A nanobody against a GntR-type helix-turn-helix protein

The starting design is a nanobody whose CDR loops sit against a GntR-type helix-turn-helix domain protein from Enterobacteriaceae. All structures and outcomes here are computed, and none has been measured.

Target: MGHKPLYRQIADRIREQITCGELKPGDALPTESALQTEFGVSRVTVRQALRQLVEQQILESIQGSGTYVKEERVNYDYFSVNQF

Starting nanobody: QVQLVESGGGSVQAGGSLRLSCAASGNTSSIYVLGWFRQAPGKEREGVAALHKVLDVLYYADSVKGRFTVSLDNAKNTVYLQMNSLKPEDTALYYCAAIVNPGDDNWDNPALYNYWGQGTQVTVSA

Predicted complex (target, then binder):
Amino acid sequence: MGHKPLYRQIADRIREQITCGELKPGDALPTESALQTEFGVSRVTVRQALRQLVEQQILESIQGSGTYVKEERVNYDYFSVNQF
Amino acid sequence: QVQLVESGGGSVQAGGSLRLSCAASGNTSSIYVLGWFRQAPGKEREGVAALHKVLDVLYYADSVKGRFTVSLDNAKNTVYLQMNSLKPEDTALYYCAAIVNPGDDNWDNPALYNYWGQGTQVTVSA
Repeated sequence: MGHKPLYRQIADRIREQITCGELKPGDALPTESALQTEFGVSRVTVRQALRQLVEQQILESIQGSGTYVKEERVNYDYFSVNQF
Repeated sequence: QVQLVESGGGSVQAGGSLRLSCAASGNTSSIYVLGWFRQAPGKEREGVAALHKVLDVLYYADSVKGRFTVSLDNAKNTVYLQMNSLKPEDTALYYCAAIVNPGDDNWDNPALYNYWGQGTQVTVSA
């Protein structure tokens, strides 16, 4: 039960949703405002959590569109390119 | 509207244990944080422990780490404070409090708490 900053707790919760299949590749995340209400935290904390997940290449931020679960394009594209 | 009612206070000798309870009622689904504060005579109210209900994050003041444990029974909407290895310095009026607005890691700032209980006295004799 380590004491983690709230933004890491949120990032871990979103990662769990992806791992268990509740959020799938290509899915849009809720808005920042909806995440604030869901988790009871500030916008800064939500933004920190999302930034961590984008840096870890779990999420993709598309300007003007939103934040999405990153598709497995690298594996899919790599696999497609290496087909003989 | 949230109501908080503390119980379990009392007198105990140093080294002893007490368990405080805080029963929450009313619009309890709006609660993000349940916290314990204490106020000794002549001192300001200080944060003791808190639980972020949604994220399951636990907070403790340095002075109580390893001795106090906060926990939640969601079915009863009741937060507990287990106090072990009590010291005379722990003597205070203990308050339960709740945050219902989104906010950050300032768990020990009483100004952020929207609802307060009436308090329960804990007295630890040498």

Numbering runs sequentially along each chain, with no antibody scheme. In the binder's CDR2, His52, Val54, Leu55, Asp56 and Val57 cover a helical patch of the target made of Leu6, Gln9, Ile10, Arg13 and Phe39. Tyr32 of CDR1 reaches target Thr37, Phe39 and Gly40, while CDR3 residues 102 to 104 follow the target's Gly40 to Ser42 loop. Each mutant is made from, and compared with, the best design so far, the baseline. Mutations always refer to the binder.

1. Suppose Val57Thr is introduced. What happens to binding? It is predicted to weaken. Valine rests against target Leu6 and Gln9, whereas threonine only hydrogen-bonds to Gln9. In this setting, the polar bond apparently does not repay the lost nonpolar contact.

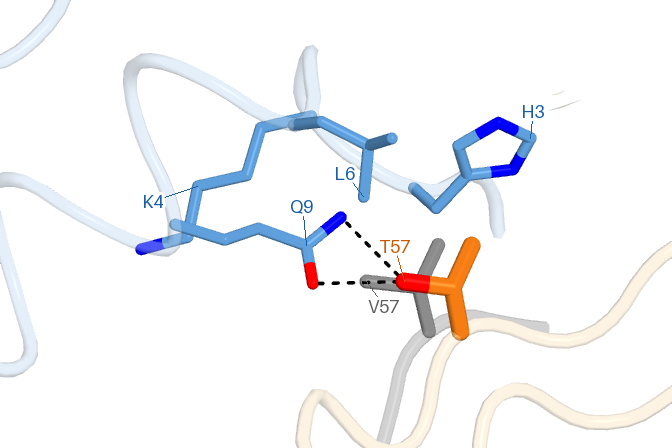
Val57Thr near target Leu6 and Gln9, with the old side chain gray, the new one orange and target residues blue. In every panel, a dashed line is a polar contact in that particular model; the description keeps to bonds found in a majority of the models.

2. Would Gly103Val hurt how the binder sticks? No, the prediction shows no real effect. Either residue makes a backbone-to-backbone hydrogen bond with target Gly40, which needs no side chain. Binder Tyr32 loses touch with target Phe39, and the baseline stays.

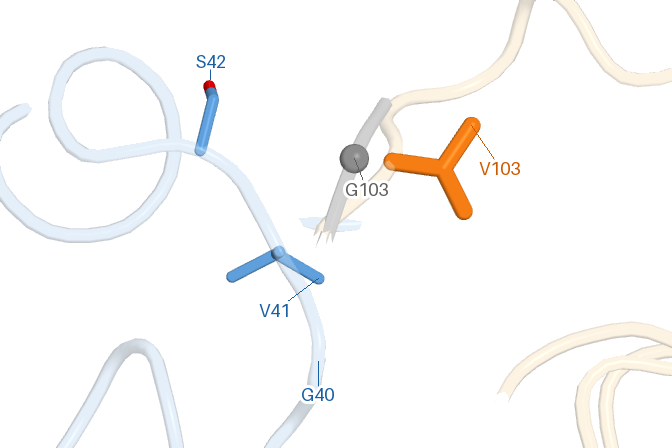
Gly103Val beside target Gly40, Val41 and Ser42.

3. Is Leu55Ala likely to hurt the interaction? Yes, it is predicted to hurt badly. Leucine lies against target Gln9, Ile10 and Phe39, and its backbone bonds to Arg13. The mutant cannot be placed reliably, perhaps because a methyl group leaves this largely hydrophobic patch unfilled.

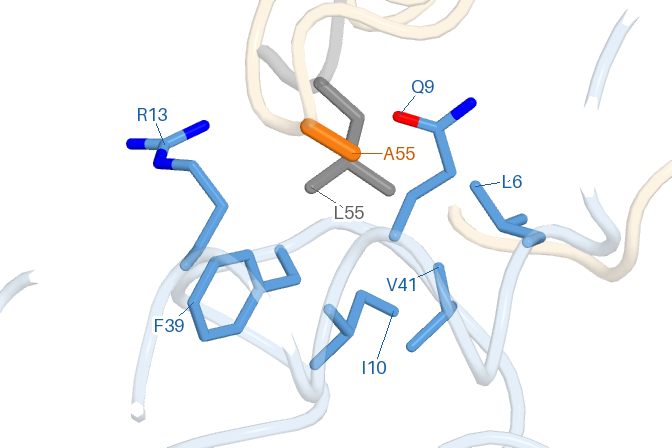
Leu55Ala with target Gln9, Ile10, Arg13 and Phe39.

4. Is Tyr32His better, worse or the same for binding? Worse, by prediction, with an uncertain placement. Tyrosine hydrogen-bonds to the backbone of target Thr37 and leans on Phe39 and Gly40. The shorter, more polar histidine may be unable to do both jobs.

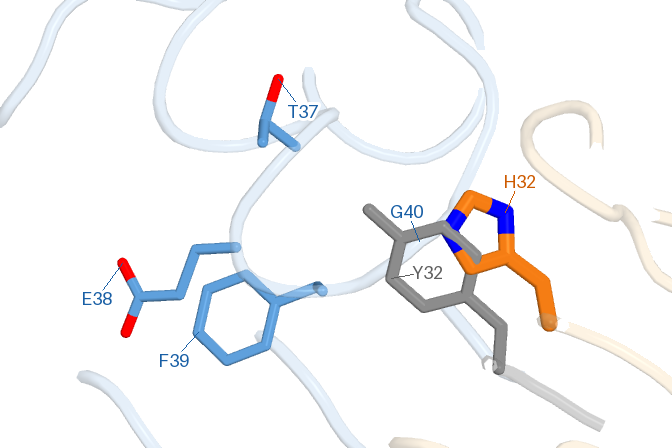
Tyr32His beside target Thr37, Phe39 and Gly40.

5. Could Val57Tyr weaken the interaction? Yes, it is expected to. No dependable binding arrangement emerges, so the explanation is tentative: a large ring may not fit where valine meets target Leu6 and Gln9.

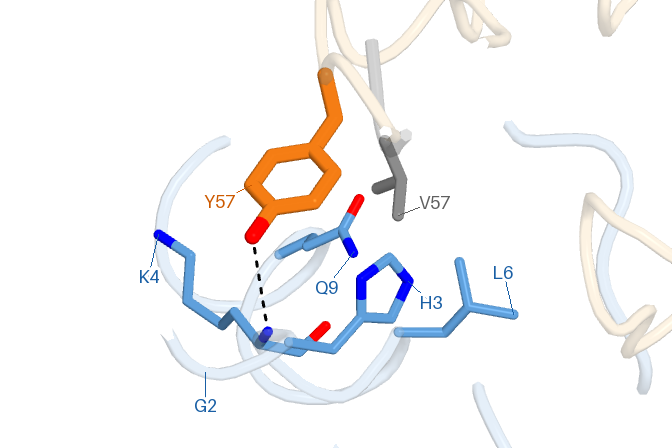
Val57Tyr near target His3, Leu6 and Gln9.

6. Suppose we make Pro102Ile. What becomes of binding? It probably weakens, as the model no longer settles on a position. Proline nestles against target Gly40 and Val41. Isoleucine is hydrophobic too, but lacks the ring that may hold CDR3 in shape.

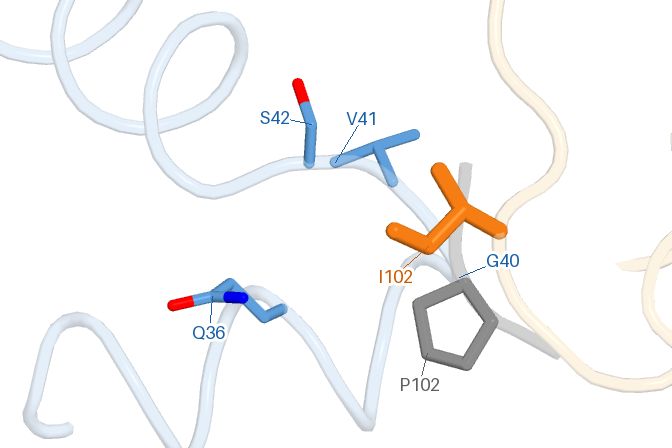
Pro102Ile beside target Gly40 and Val41.

7. Would His52Arg hurt the binder's hold? No, it is predicted to help. Arginine keeps histidine's contact with target Leu6 and its hydrogen bond to the Phe39 backbone, and adds one to the Gly40 backbone. Its long reach and multiple donors plausibly suit these carbonyls, even though binder Asp56 loses its salt bridge to target Arg13. This mutant becomes the baseline.

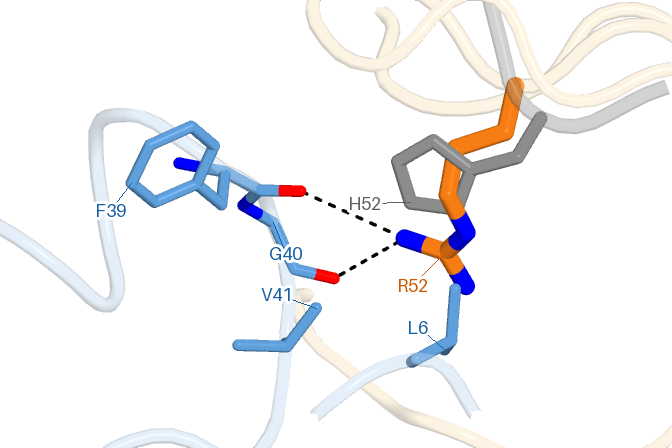
His52Arg with target Leu6, Phe39 and Gly40.

8. With Arg52 in place, is Gly103Val likely to hurt? No, it should now help, the model says. The backbone bond to target Gly40 persists, and the gains lie elsewhere: binder Val57 touches target His3, Asp105 hydrogen-bonds to His3, and Pro102 meets Val41. Valine may steady the loop in a way that pays only alongside Arg52. It is carried forward.

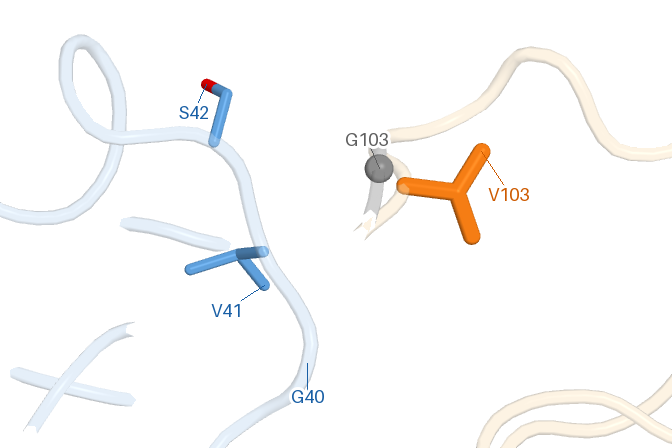
Gly103Val, in the Arg52 design, beside target Gly40, Val41 and Ser42.

9. Is Leu55Ile better, worse or the same as the baseline? Its predicted binding is worse. Isoleucine keeps target Phe39 but trades Ile10 for Arg13, and binder Val57 and Asp105 let go of target His3. The two side chains are equal in size, so branching close to the backbone is the likely problem.

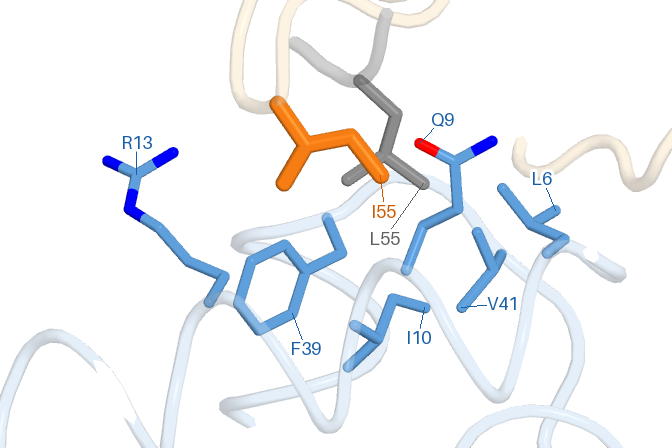
Leu55Ile with target Ile10, Arg13 and Phe39.

10. Could Leu55Asn + Asp105Glu weaken the interaction? Yes, severely in the prediction, which yields no trustworthy placement. A polar amide seems ill suited to leucine's seat on target Ile10 and Phe39, and the longer glutamate may disturb aspartate's contacts with His3 and Leu6. We cannot divide the blame.

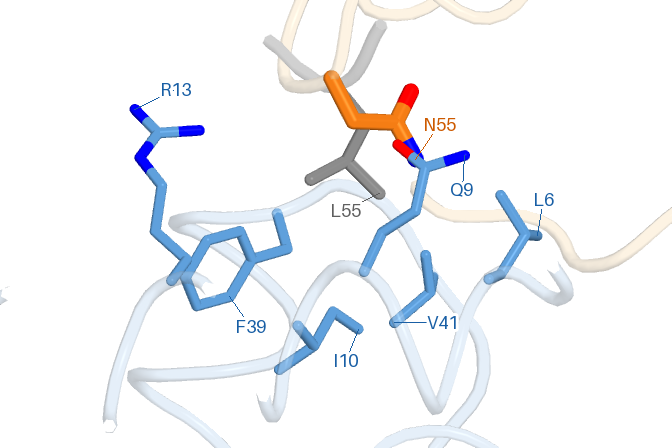
Leu55Asn laid onto the baseline's pose, near target Ile10 and Phe39.

11. Suppose Lys53Thr + Val57Thr go in together. What happens? Binding is expected to improve. Thr57 keeps valine's contact with target His3 and adds a hydrogen bond to Gln9, while binder Leu55 gains target Leu6. Neither residue at 53 touches the target steadily. Since Val57Thr alone lost in the starting design, either its partner or the changed background may matter. Both mutations join the baseline.

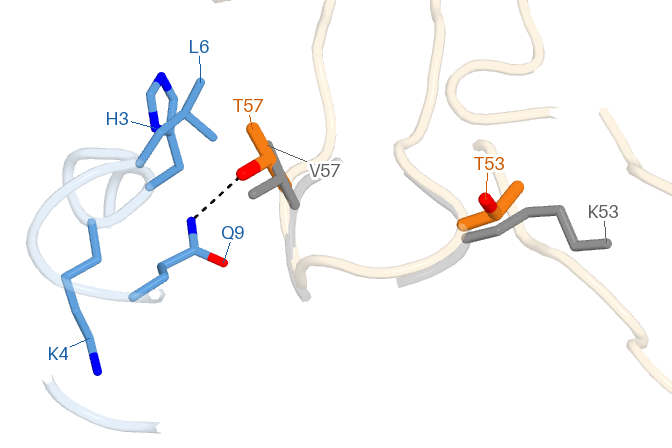
Lys53Thr + Val57Thr with target His3, Leu6 and Gln9.

12. Would Leu55Trp hurt binding? Yes, it is predicted to hurt greatly. Tryptophan retains leucine's contacts with target Leu6, Gln9, Ile10 and Phe39, adding Arg13 and a hydrogen bond to the Phe39 backbone. But its bulk seems to displace other binder residues: Tyr32 loses target Phe39, Asp56 its backbone bond to Gln9, and Asp104 its contact with Leu6.

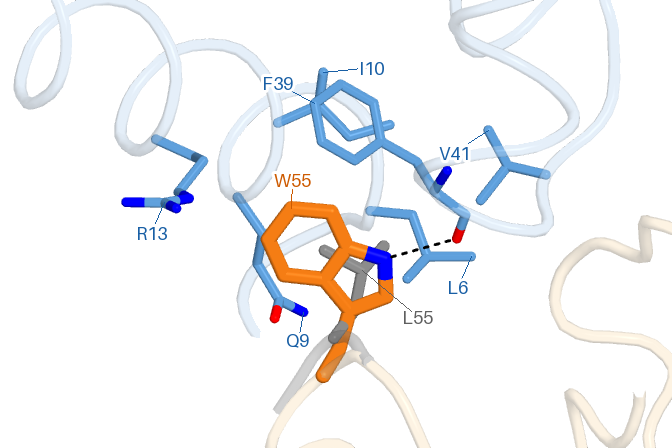
Leu55Trp among target Leu6, Gln9, Ile10, Arg13 and Phe39.

13. Is Leu55Val likely to harm the interaction? Yes, according to the model. Valine still touches target Gln9 and Phe39 but appears too short for Leu6 and Ile10. Binder Asp56 also loses its backbone bond to Gln9.

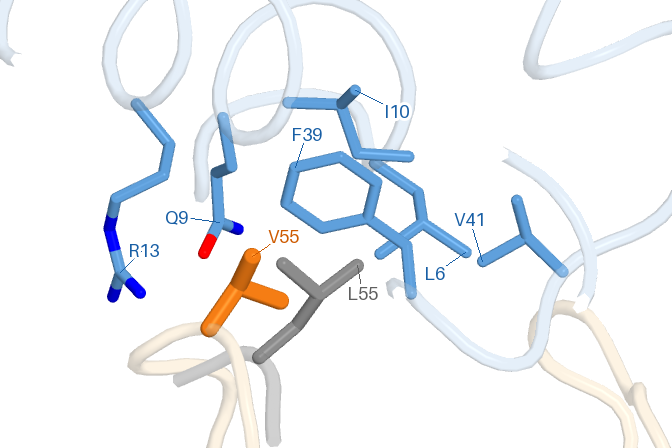
Leu55Val with target Leu6, Gln9, Ile10 and Phe39.

14. Is Tyr32Ile + Leu55Phe better, worse or the same? The computed binding is worse. Ile32 keeps only target Gly40, giving up Phe39 and Thr37, whose backbone its side chain cannot hydrogen-bond. Phe55 holds Gln9, Ile10 and Phe39 but misses Leu6. The backbone bonds from binder Val54 to target Arg13 and from Asp56 to Gln9 also vanish. Either mutation could be responsible.

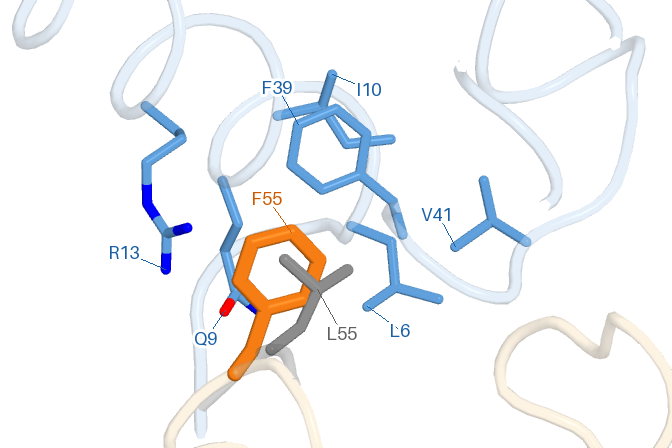
Leu55Phe with target Leu6, Gln9, Ile10 and Phe39.

15. Could Val54Asp + Leu58Asp weaken the interaction? Yes, a large loss is predicted, and the binder's position becomes unclear. Val54 rests on target Phe39 and bonds through its backbone to Arg13, while Leu58 has no consistent contact. A charge against that aromatic ring may be costly, though neither mutation is tested alone.

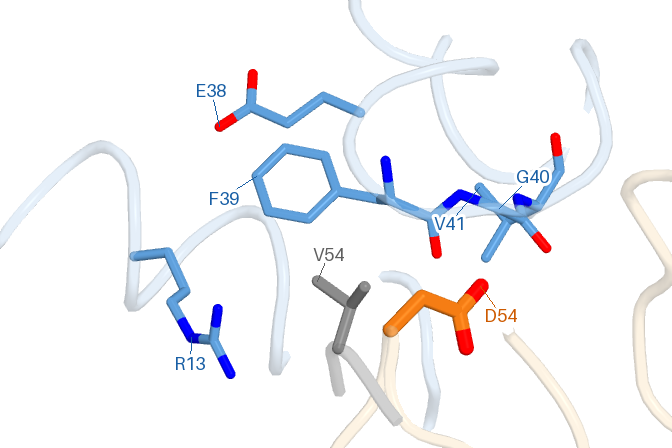
Val54Asp laid onto the baseline's pose, near target Arg13 and Phe39.

16. Suppose we introduce Thr57Ile + Asp105Glu. How does binding respond? It is predicted to weaken. Ile57 touches target Gln9 but loses threonine's hydrogen bond to it and the His3 contact. Glu105 bonds to the backbone of target Leu6, where aspartate simply rested against that residue. Binder Leu55 exchanges Leu6 and Gln9 for Arg13, and Asp56 loses its backbone bond to Gln9. Together, the mutations seem to unseat CDR2.

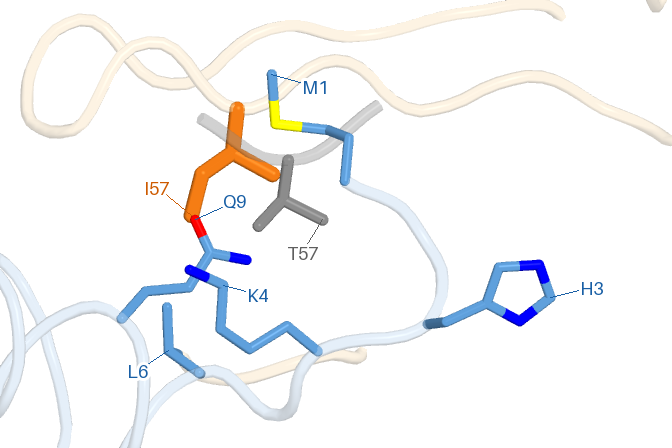
Thr57Ile near target His3, Leu6 and Gln9.

The best design is therefore mutant 11, carrying His52Arg + Lys53Thr + Val57Thr + Gly103Val. Its interface is modelled with confidence, and its predicted binding is far better than the starting design's.

Final nanobody: QVQLVESGGGSVQAGGSLRLSCAASGNTSSIYVLGWFRQAPGKEREGVAALRTVLDTLYYADSVKGRFTVSLDNAKNTVYLQMNSLKPEDTALYYCAAIVNPVDDNWDNPALYNYWGQGTQVTVSA

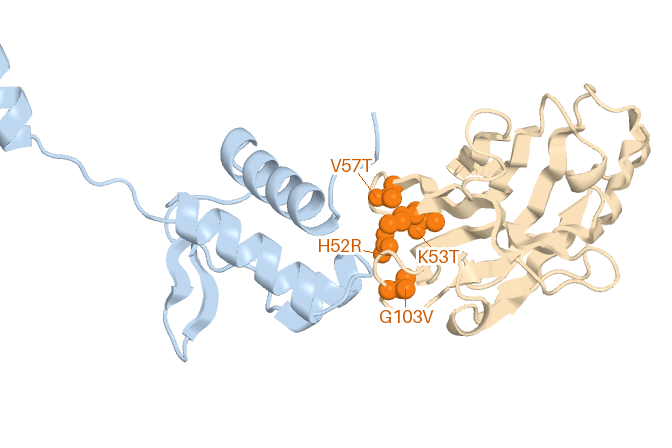
The final complex, with the target pale blue, the binder pale orange and side chains that differ from the start as orange spheres.

What does this target want from a binder? The predictions favor leucine at 55, filling the patch of target Leu6, Gln9, Ile10 and Phe39, flanked by a nonpolar Val54 and by Asp56, which forms a salt bridge with Arg13 in the final design. Around target Gly40 they favor Tyr32, Pro102 and a long hydrogen-bond donor, Arg52, with Val103 helping once that arginine is present. Position 57 suits a small side chain, with threonine bonding to target Gln9 in the final combination with Thr53. Asp104, never varied, hydrogen-bonds to target Ser42 and Thr45, and Asp105 rests on Leu6.

The predictions argue against shrinking, enlarging or reshaping Leu55, placing a large ring at 57, or replacing Tyr32 or Pro102. Polar or acidic residues at 54 and 55, and glutamate at 105, are also suspect, although they appear only in paired mutations.